Biochemist: The target is histone H1 from Agaricomycetes: MAATKKNIKVKGKPAGKSLNAAAHPTWIDMIKECIVAHPEDARTGVSRPTIKKFVGSKYKIDVNASTASQLNRAITSGSEKGVFVLPKGPSGKVKLAPKARSDAAKEVCRATDSTVSPGC

The starting binder is a nanobody, numbered sequentially along the chain like the target: QVQLVESGGGLVQAGGSLRLSCAASRRGFSIVFTAWFRQAPGKEREFVAKIIVVLDEETYGDSVKGRFTISRDKGKNTVYLQMDSLKPEDTAVYYCAALFTRYSGYSFKPELYWGQGTQVTVSS

Co-folded model of the target and the binder:
């Protein structure tokens, strides 16, 4: 039996994901939103400082050591799941993998680039 | 029911100024960014400017940088494109586009919508 019953009541931060009307989406989804908001960076990727600024401003999340750790874990997890690509390695910028790009993200990228970009 | 309405196009002399407006809204959705694009006859659509709503972060196409300014009216979801030092090569149909997102459940699903465009003509 699990140590505590959890579907009735949420105490503190849920492990991994929000379980009720939480203040913000999952970290993977917030990162996706930031990437789609920056189509000019689609080829090279979006920097982690840019992601922190975006998420902090939109979802009112304090940027500190704890949230930086959550961001890094989400990037690692998303990369392992094939959602993100890290073209310059584990500490580098973050792109959406081709399978994770929405039709809207592709359309915006095409419209903002006069030359076809492989990152689109 | 998406509302995306451009206004402010017209005819202006070279060296002049013009201000475009874009009112974009969709009930139940938030706007990630609002952007302006333009298309001259026989040319591909060109990115002009973008503003990320929550950051007020502006991005400009190289051909308009320093001459055009994008801004927004907080609380009204209206975005403006101030076009200064206009040149004949700025002549085009200008389109507003808005990237909407509705966060529900466990997925992120952005949707891009386009206006019908407004004509800007810059005479010599």
């Amino acid at each position: 039996m699990a140590a505590t019953k959890k579907n009735i009541k949420v105490k503190g931060k849920p492990a991994g994901k929000s379980l009720n009307a939480a203040a913000h989406p999952t970290w993977i989804d917030m990162i996706k939103e930031c990437i789609v908001a920056h189509p000019e960076d689609a080829r090279t990727g979006v920097s982690r400082p840019t992601i922190k600024k975006f998420v902090g401003s939109k979802y009112k999340i304090d940027v500190n050591a704890s949230t930086a750790s959550q961001l890094n874990r989400a990037i690692t997890s998303g990369s392992e799941k094939g959602v993100f690509v890290l073209p310059k390695g584990p500490s580098g910028k973050v792109k959406l993998a081709p399978k994770a790009r929405s039709d809207a993200a592709k359309e915006v990228c095409r419209a903002t680039d006069s030359t076809v970009s492989p990152g689109c | 029911q998406v509302q995306l309405v451009e206004s402010g196009g017209g005819l202006v002399q070279a060296g002049g100024s013009l201000r475009l407006s874009c009112a974009a809204s969709r009930r139940g959705f938030s706007i990630v960014f609002t952007a302006w694009f333009r298309q001259a006859p026989g040319k591909e659509r060109e990115f002009v400017a973008k503003i990320i709503v929550v950051l007020d972060e502006e991005t400009y196409g190289d051909s308009v940088k320093g001459r055009f300014t994008i801004s927004r009216d907080k609380g009204k979801n209206t975005v403006y494109l101030q076009m200064d030092s206009l040149k004949p090569e700025d002549t085009a149909v200008y389109y507003c586009a808005a990237l909407f997102t509705r966060y529900s459940g466990y997925s992120f699903k952005p949707e891009l919508y386009w206006g019908q465009g407004t004509q800007v003509t810059v005479s010599s």

Structural biologist: The complexes are modelled, and every binding outcome is a prediction from them rather than a measurement.

Biochemist: Thr101 in the binder's CDR3 grazes target Glu33 and Lys58, and Ser107 grazes target Asp29. What happens to affinity with Thr101Tyr and Ser107His?

Structural biologist: Predicted affinity falls sharply, and no reliable pose emerges. Two rings may crowd a space suited to small side chains. The starting design remains the baseline.

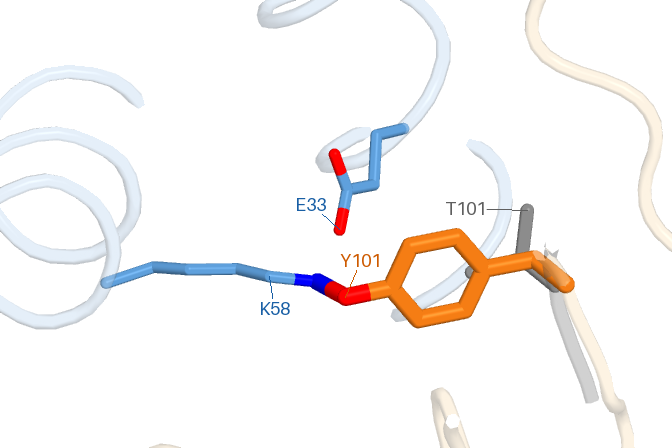
Thr101Tyr near target Glu33 and Lys58, with the old side chain gray, the new one orange and target residues blue. These views use one predicted model apiece and draw its polar contacts as dashes; the text goes by what most predictions agree on, which may be fewer bonds.

Biochemist: In CDR2, Lys50 hydrogen-bonds to the target's Ala37 backbone, rests against its Pro39 and forms a salt bridge with its Glu40, which binder Thr59 skims. Do Lys50Arg and Thr59Val reduce affinity?

Structural biologist: Yes, computed affinity drops greatly, with no convincing complex. Arginine keeps the charge but may fit poorly, while valine removes a hydroxyl beside an acid.

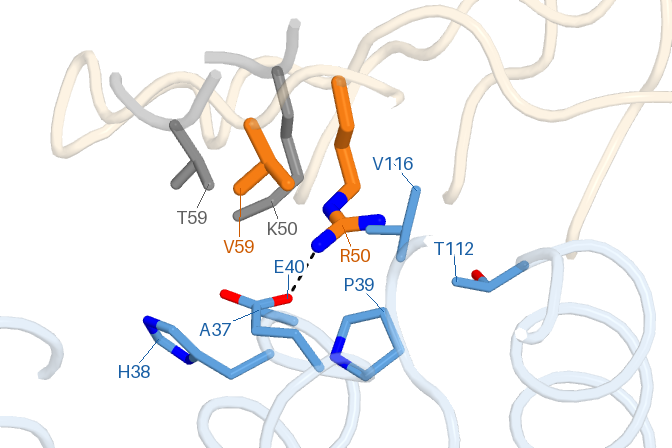
Lys50Arg and Thr59Val near target Ala37, Pro39 and Glu40.

Biochemist: Binder Glu57 lightly touches target His38, as binder Tyr106 does target Asp29. What follows from Glu57Met with Tyr106Thr?

Structural biologist: Decline, predicted to be large. The binder has no dependable placement, and such faint original contacts don't explain why.

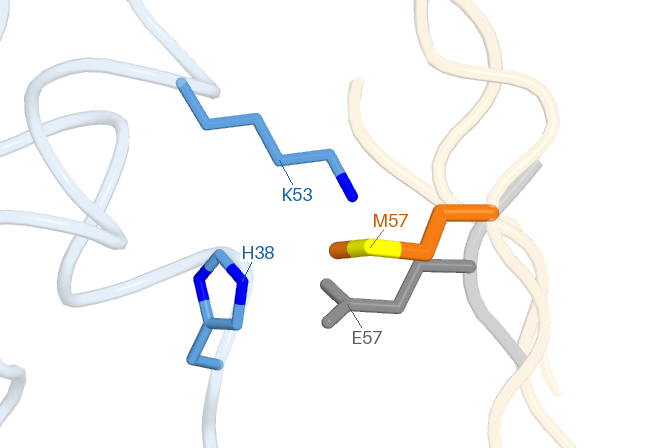
Glu57Met near target His38 and Lys53.

Biochemist: Val32 in CDR1 meets target Ala37, while Phe108 in CDR3 lies along the target helix at Asp29, Lys32, Glu33 and Val36. How does affinity respond to Val32Ile and Phe108Leu?

Structural biologist: It falls in the model. Ile32 adds target Glu33, but Leu108 keeps only that same residue. Reduced helix coverage in this pairing, or extra bulk at 32, could be responsible.

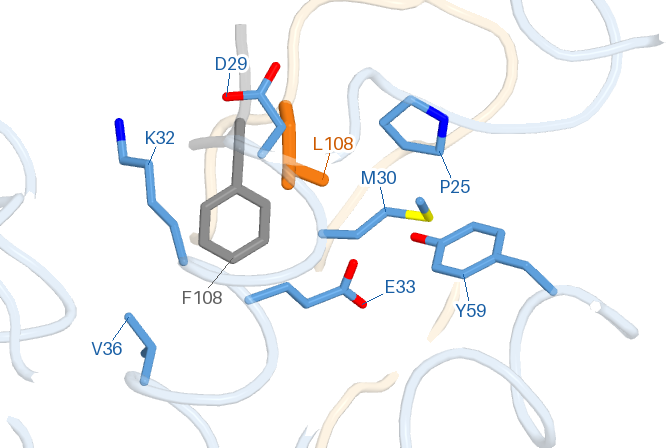
Phe108Leu near target Asp29, Lys32, Glu33 and Val36.

Biochemist: Phe33 in CDR1 spans target Ala37 and Val108. Does Phe33Gly lower affinity when combined with Phe108Asn, at that helix-covering position?

Structural biologist: Yes, expected affinity decreases steeply, without a credible pose. Losing both rings probably strips away too much nonpolar surface.

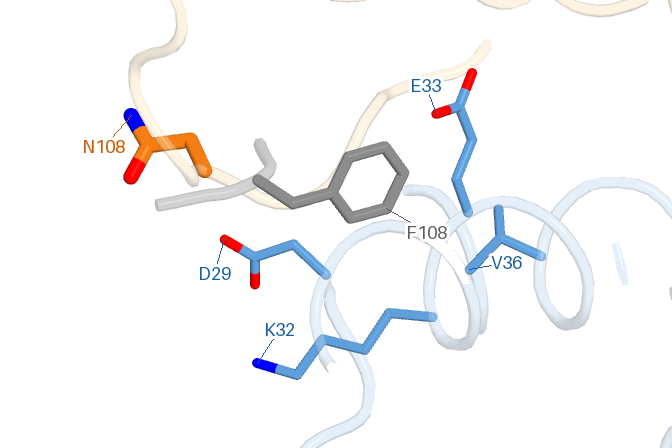
Phe108Asn laid onto the earlier pose, near target Asp29, Lys32, Glu33 and Val36.

Biochemist: In CDR3, Tyr103 contacts target Pro25 and Asp29, and Leu112 contacts target Glu107 and Val108. How would you sum up Tyr103Phe with Leu112Phe?

Structural biologist: Improvement in predicted binding, so both swaps enter the baseline. Phe112 keeps leucine's partners and adds target Ala104. Phe103 has no consistent partner, and binder Trp114 stops packing against target Glu107. The broader ring at 112 may cover that helix better, though its effect isn't isolated.

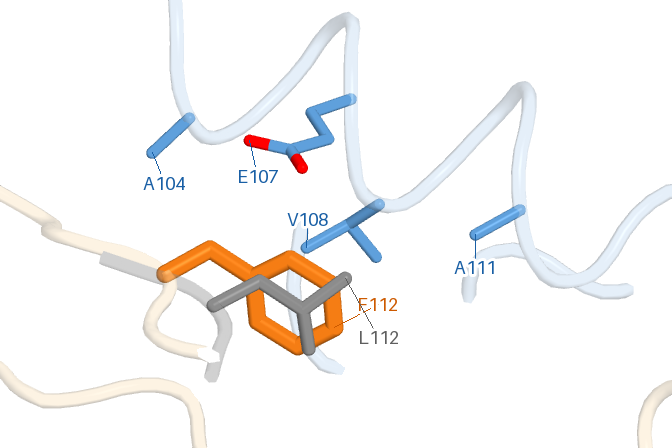
Leu112Phe near target Ala104, Glu107, Val108 and Ala111.

Biochemist: Ser30 in CDR1 hydrogen-bonds to target Lys58, and binder Ser107 still brushes target Asp29. What do Ser30Asp and Ser107Gly do to affinity?

Structural biologist: Modelled affinity rises, and this variant becomes the baseline. Both new residues only graze those same partners, while binder Phe103 settles against target Asp29 and Glu33. Aspartate may benefit from the lysine's positive charge, and glycine may let CDR3 adjust.

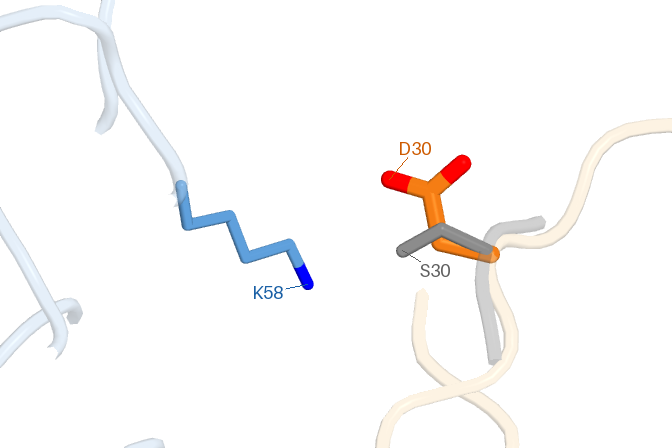
Ser30Asp near target Lys58.

Biochemist: Binder Thr59 just reaches target Glu40, and Phe108 still covers its stretch of helix. Do Thr59Gly and Phe108Leu weaken binding?

Structural biologist: Yes, by a wide margin in the prediction. Gly59 has no lasting contact, and Leu108 meets target Pro25, Asp29 and Glu33. Binder Glu57 gains a salt bridge to target Lys53, but binder Lys50 slips off target Pro39, among other changes. Glycine may loosen the strand supporting CDR2.

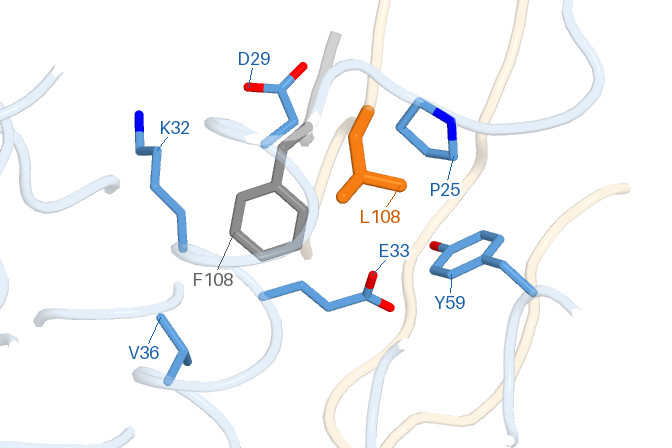
Phe108Leu near target Pro25, Asp29, Glu33 and Val36.

Biochemist: Binder Val32 sits against target Glu33 and Ala37, and Leu55 in CDR2 against target Lys53 and Phe54. What is the short verdict on Val32Tyr with Leu55Glu?

Structural biologist: A steep computed decline, with no trustworthy pose. Tyrosine may be too large there, and glutamate may put a charge against the target's aromatic ring.

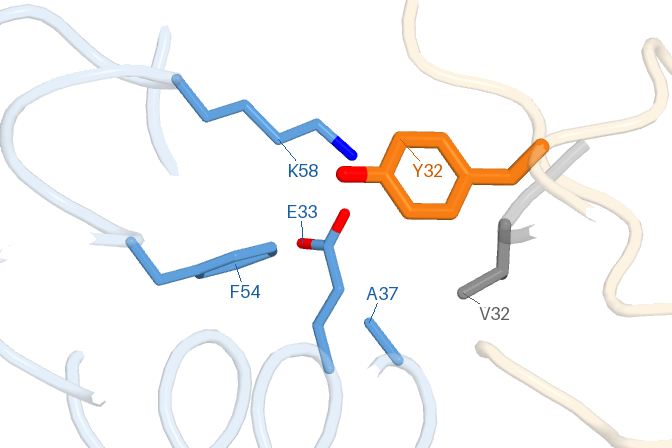
Val32Tyr near target Glu33, Ala37, Phe54 and Lys58.

Biochemist: In CDR2, Ile52 nestles among target Ala37, His38 and Phe54, and Glu57 now hydrogen-bonds to that histidine. Where does affinity go with Ile52Phe and Glu57Gly?

Structural biologist: Far down, according to the model, which cannot place the binder with confidence. The ring may overfill isoleucine's niche, and glycine cannot supply the side-chain hydrogen bond.

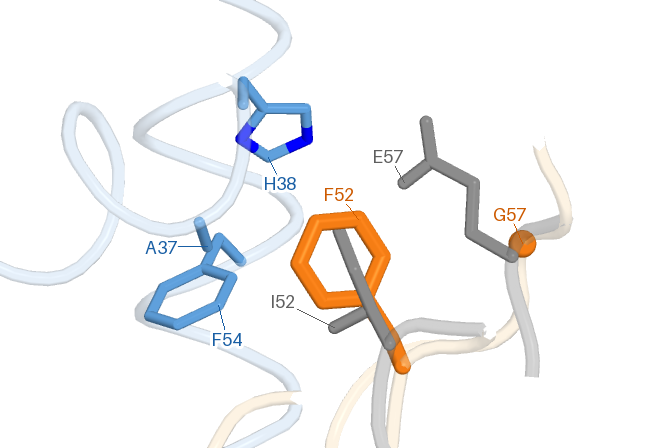
Ile52Phe and Glu57Gly laid onto the earlier pose, near target Ala37, His38 and Phe54.

Biochemist: Glu111 in CDR3 only skims target Ala104. Does Glu111Tyr cost affinity alongside Val32Tyr, which again replaces the valine facing target Glu33 and Ala37?

Structural biologist: Yes, predicted affinity drops heavily and the pose is uncertain. Both Tyr32 variants fare alike, which suggests crowding, although each carries a second swap.

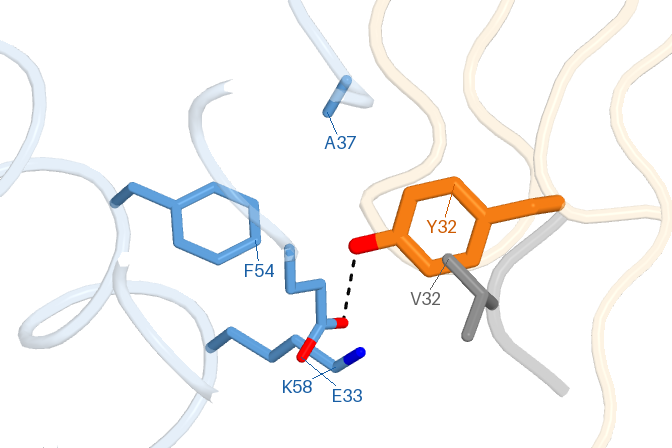
Val32Tyr beside target Glu33, Ala37, Phe54 and Lys58.

Biochemist: In CDR3, Pro110 and Phe112 share target Ala104, with the ring also covering target Glu107 and Val108. A verdict on Pro110Gly with Phe112Met?

Structural biologist: Decline, as modelled. The binder shifts and makes backbone-to-backbone hydrogen bonds, from Gly110 to target Ala104 and Lys106, and from Met112 to target Lys106 and Val108. Binder Phe33 leaves target Val108, and framework Phe37 leaves target Ala111 and Thr112. The new bonds apparently don't repay the lost packing.

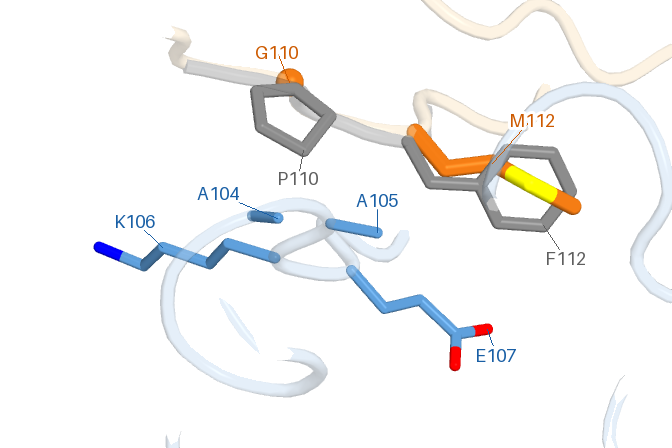
Phe112Met and Pro110Gly near target Ala104, Lys106 and Glu107, with the old binder laid onto the new pose.

Biochemist: Do Ile52Trp and Phe112Tyr reduce affinity? They replace the isoleucine by target Ala37, His38 and Phe54, and the ring over target Ala104, Glu107 and Val108.

Structural biologist: Yes, the expected loss is large, and no clear binding mode appears. Tryptophan may be oversized, like phenylalanine at 52, and tyrosine's hydroxyl could be costly to bury.

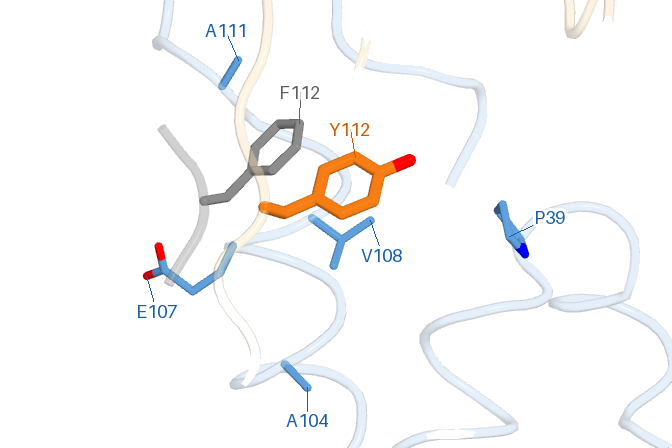
Phe112Tyr near target Pro39, Ala104, Glu107 and Val108.

Biochemist: Binder Phe108 contacts target Asp29, Lys32, Glu33 and Val36, and binder Pro110 contacts target Ala104. Briefly, what comes of Phe108Leu with Pro110Ser?

Structural biologist: Improvement in computed binding, making this the baseline. Leu108 lies against target Pro25, Asp29 and Glu33, and Ser110 hydrogen-bonds to target Ser102. Binder Thr101 gains a hydrogen bond to target Glu33 and binder Asp30 closes onto target Lys58, though some packing is lost elsewhere. Since Leu108 also appears in two losing variants, its value probably depends on the accompanying swaps.

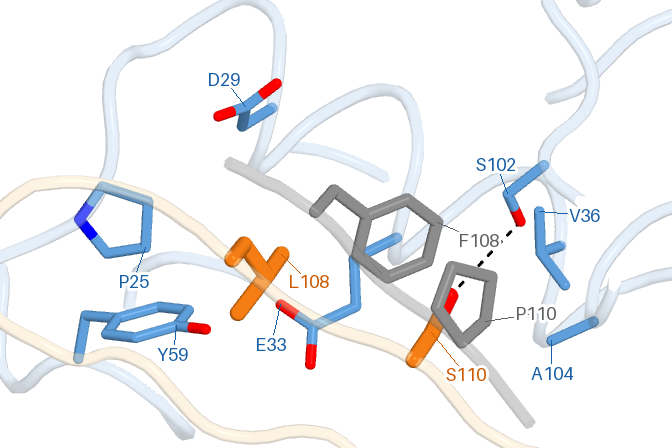
Phe108Leu and Pro110Ser near target Pro25, Asp29, Glu33, Ser102 and Ala104.

Biochemist: Binder Phe33 still bridges target Ala37 and Val108, while Phe103 now lines the target loop from Ala22 to Pro25. What happens to affinity with Phe33Tyr and Phe103Met?

Structural biologist: It is predicted to fall. The pose moves: Tyr33 trades target Val108 for Pro39, and Met103 touches target Pro25, Asp29 and Glu33, leaving most of the loop. Framework Phe37 again loses target Ala111 and Thr112, so a poorer hold on that helix may contribute.

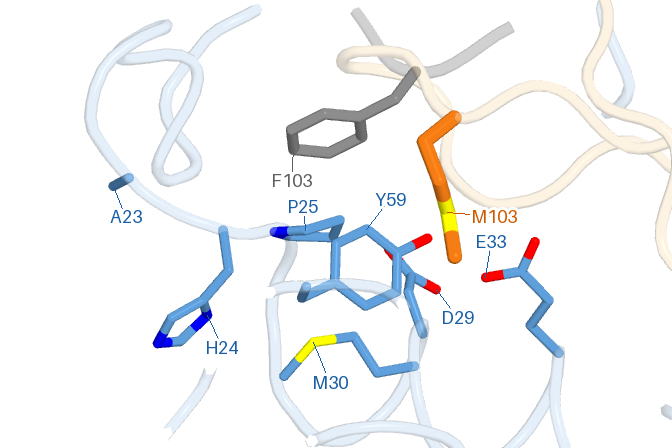
Phe103Met near target Ala23, His24, Pro25, Asp29 and Glu33.

Biochemist: Binder Asp30 now forms a salt bridge with target Lys58, and Phe112 covers target Ala104, Glu107 and Val108. Do the reversions Asp30Ser and Phe112Leu lower affinity?

Structural biologist: Yes, modelled affinity decreases. Ser30 offers the lysine only a hydrogen bond, and Leu112 misses target Ala104. Binder Gly105 and Ser110 also lose hydrogen bonds to target Ala22 and Ser102, respectively. The charge, the ring or both probably help.

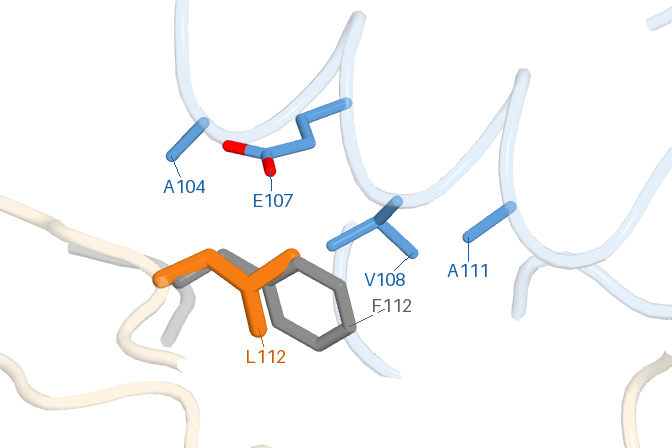
Phe112Leu near target Ala104, Glu107, Val108 and Ala111.

Biochemist: Which design comes out best overall?

Structural biologist: The one carrying Ser30Asp, Tyr103Phe, Ser107Gly, Phe108Leu, Pro110Ser and Leu112Phe. Its interface is confidently modelled, and it is predicted to bind far better than the start: QVQLVESGGGLVQAGGSLRLSCAASRRGFDIVFTAWFRQAPGKEREFVAKIIVVLDEETYGDSVKGRFTISRDKGKNTVYLQMDSLKPEDTAVYYCAALFTRFSGYGLKSEFYWGQGTQVTVSS

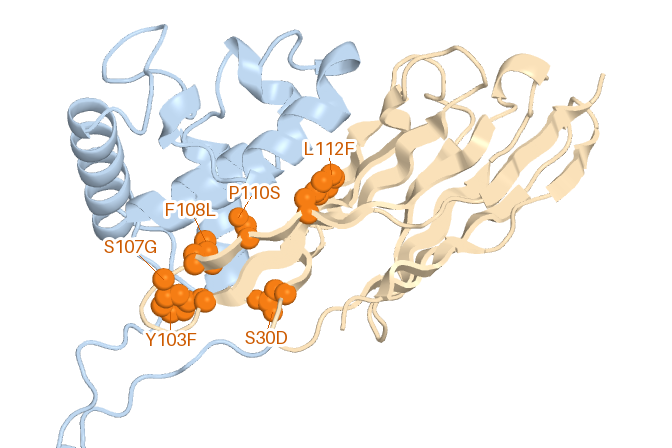
The whole final complex, with the target pale blue, the binder pale orange and side chains that differ from the start as orange spheres.

Biochemist: So what does this target want from a binder?

Structural biologist: The predictions favor closely fitted nonpolar side chains against its helices. Binder Phe33, Phe37, Phe112 and Trp114 cover the target from Ala104 to Thr112, while the aliphatic Val32, Ile52, Val54 and Leu55 gather around target Phe54. Binder Phe103 and Leu108 flank target Pro25, with leucine favored only in the variant that also has Ser110.

They also favor matched polar partners: an acid at binder position 30 for target Lys58, lysine at 50 for target Glu40, glutamate at 57 for target His38, and small hydroxyl side chains at 59, 101 and 110 for target Glu40, Glu33 and Ser102, respectively.

Because the swaps come in pairs, individual preferences remain inferences. Still, the predictions argue against rings at binder positions 32, 52 and 101, a charge at 55, glycine at 57 or 59, and replacing the phenylalanines at 33, 103 and 112.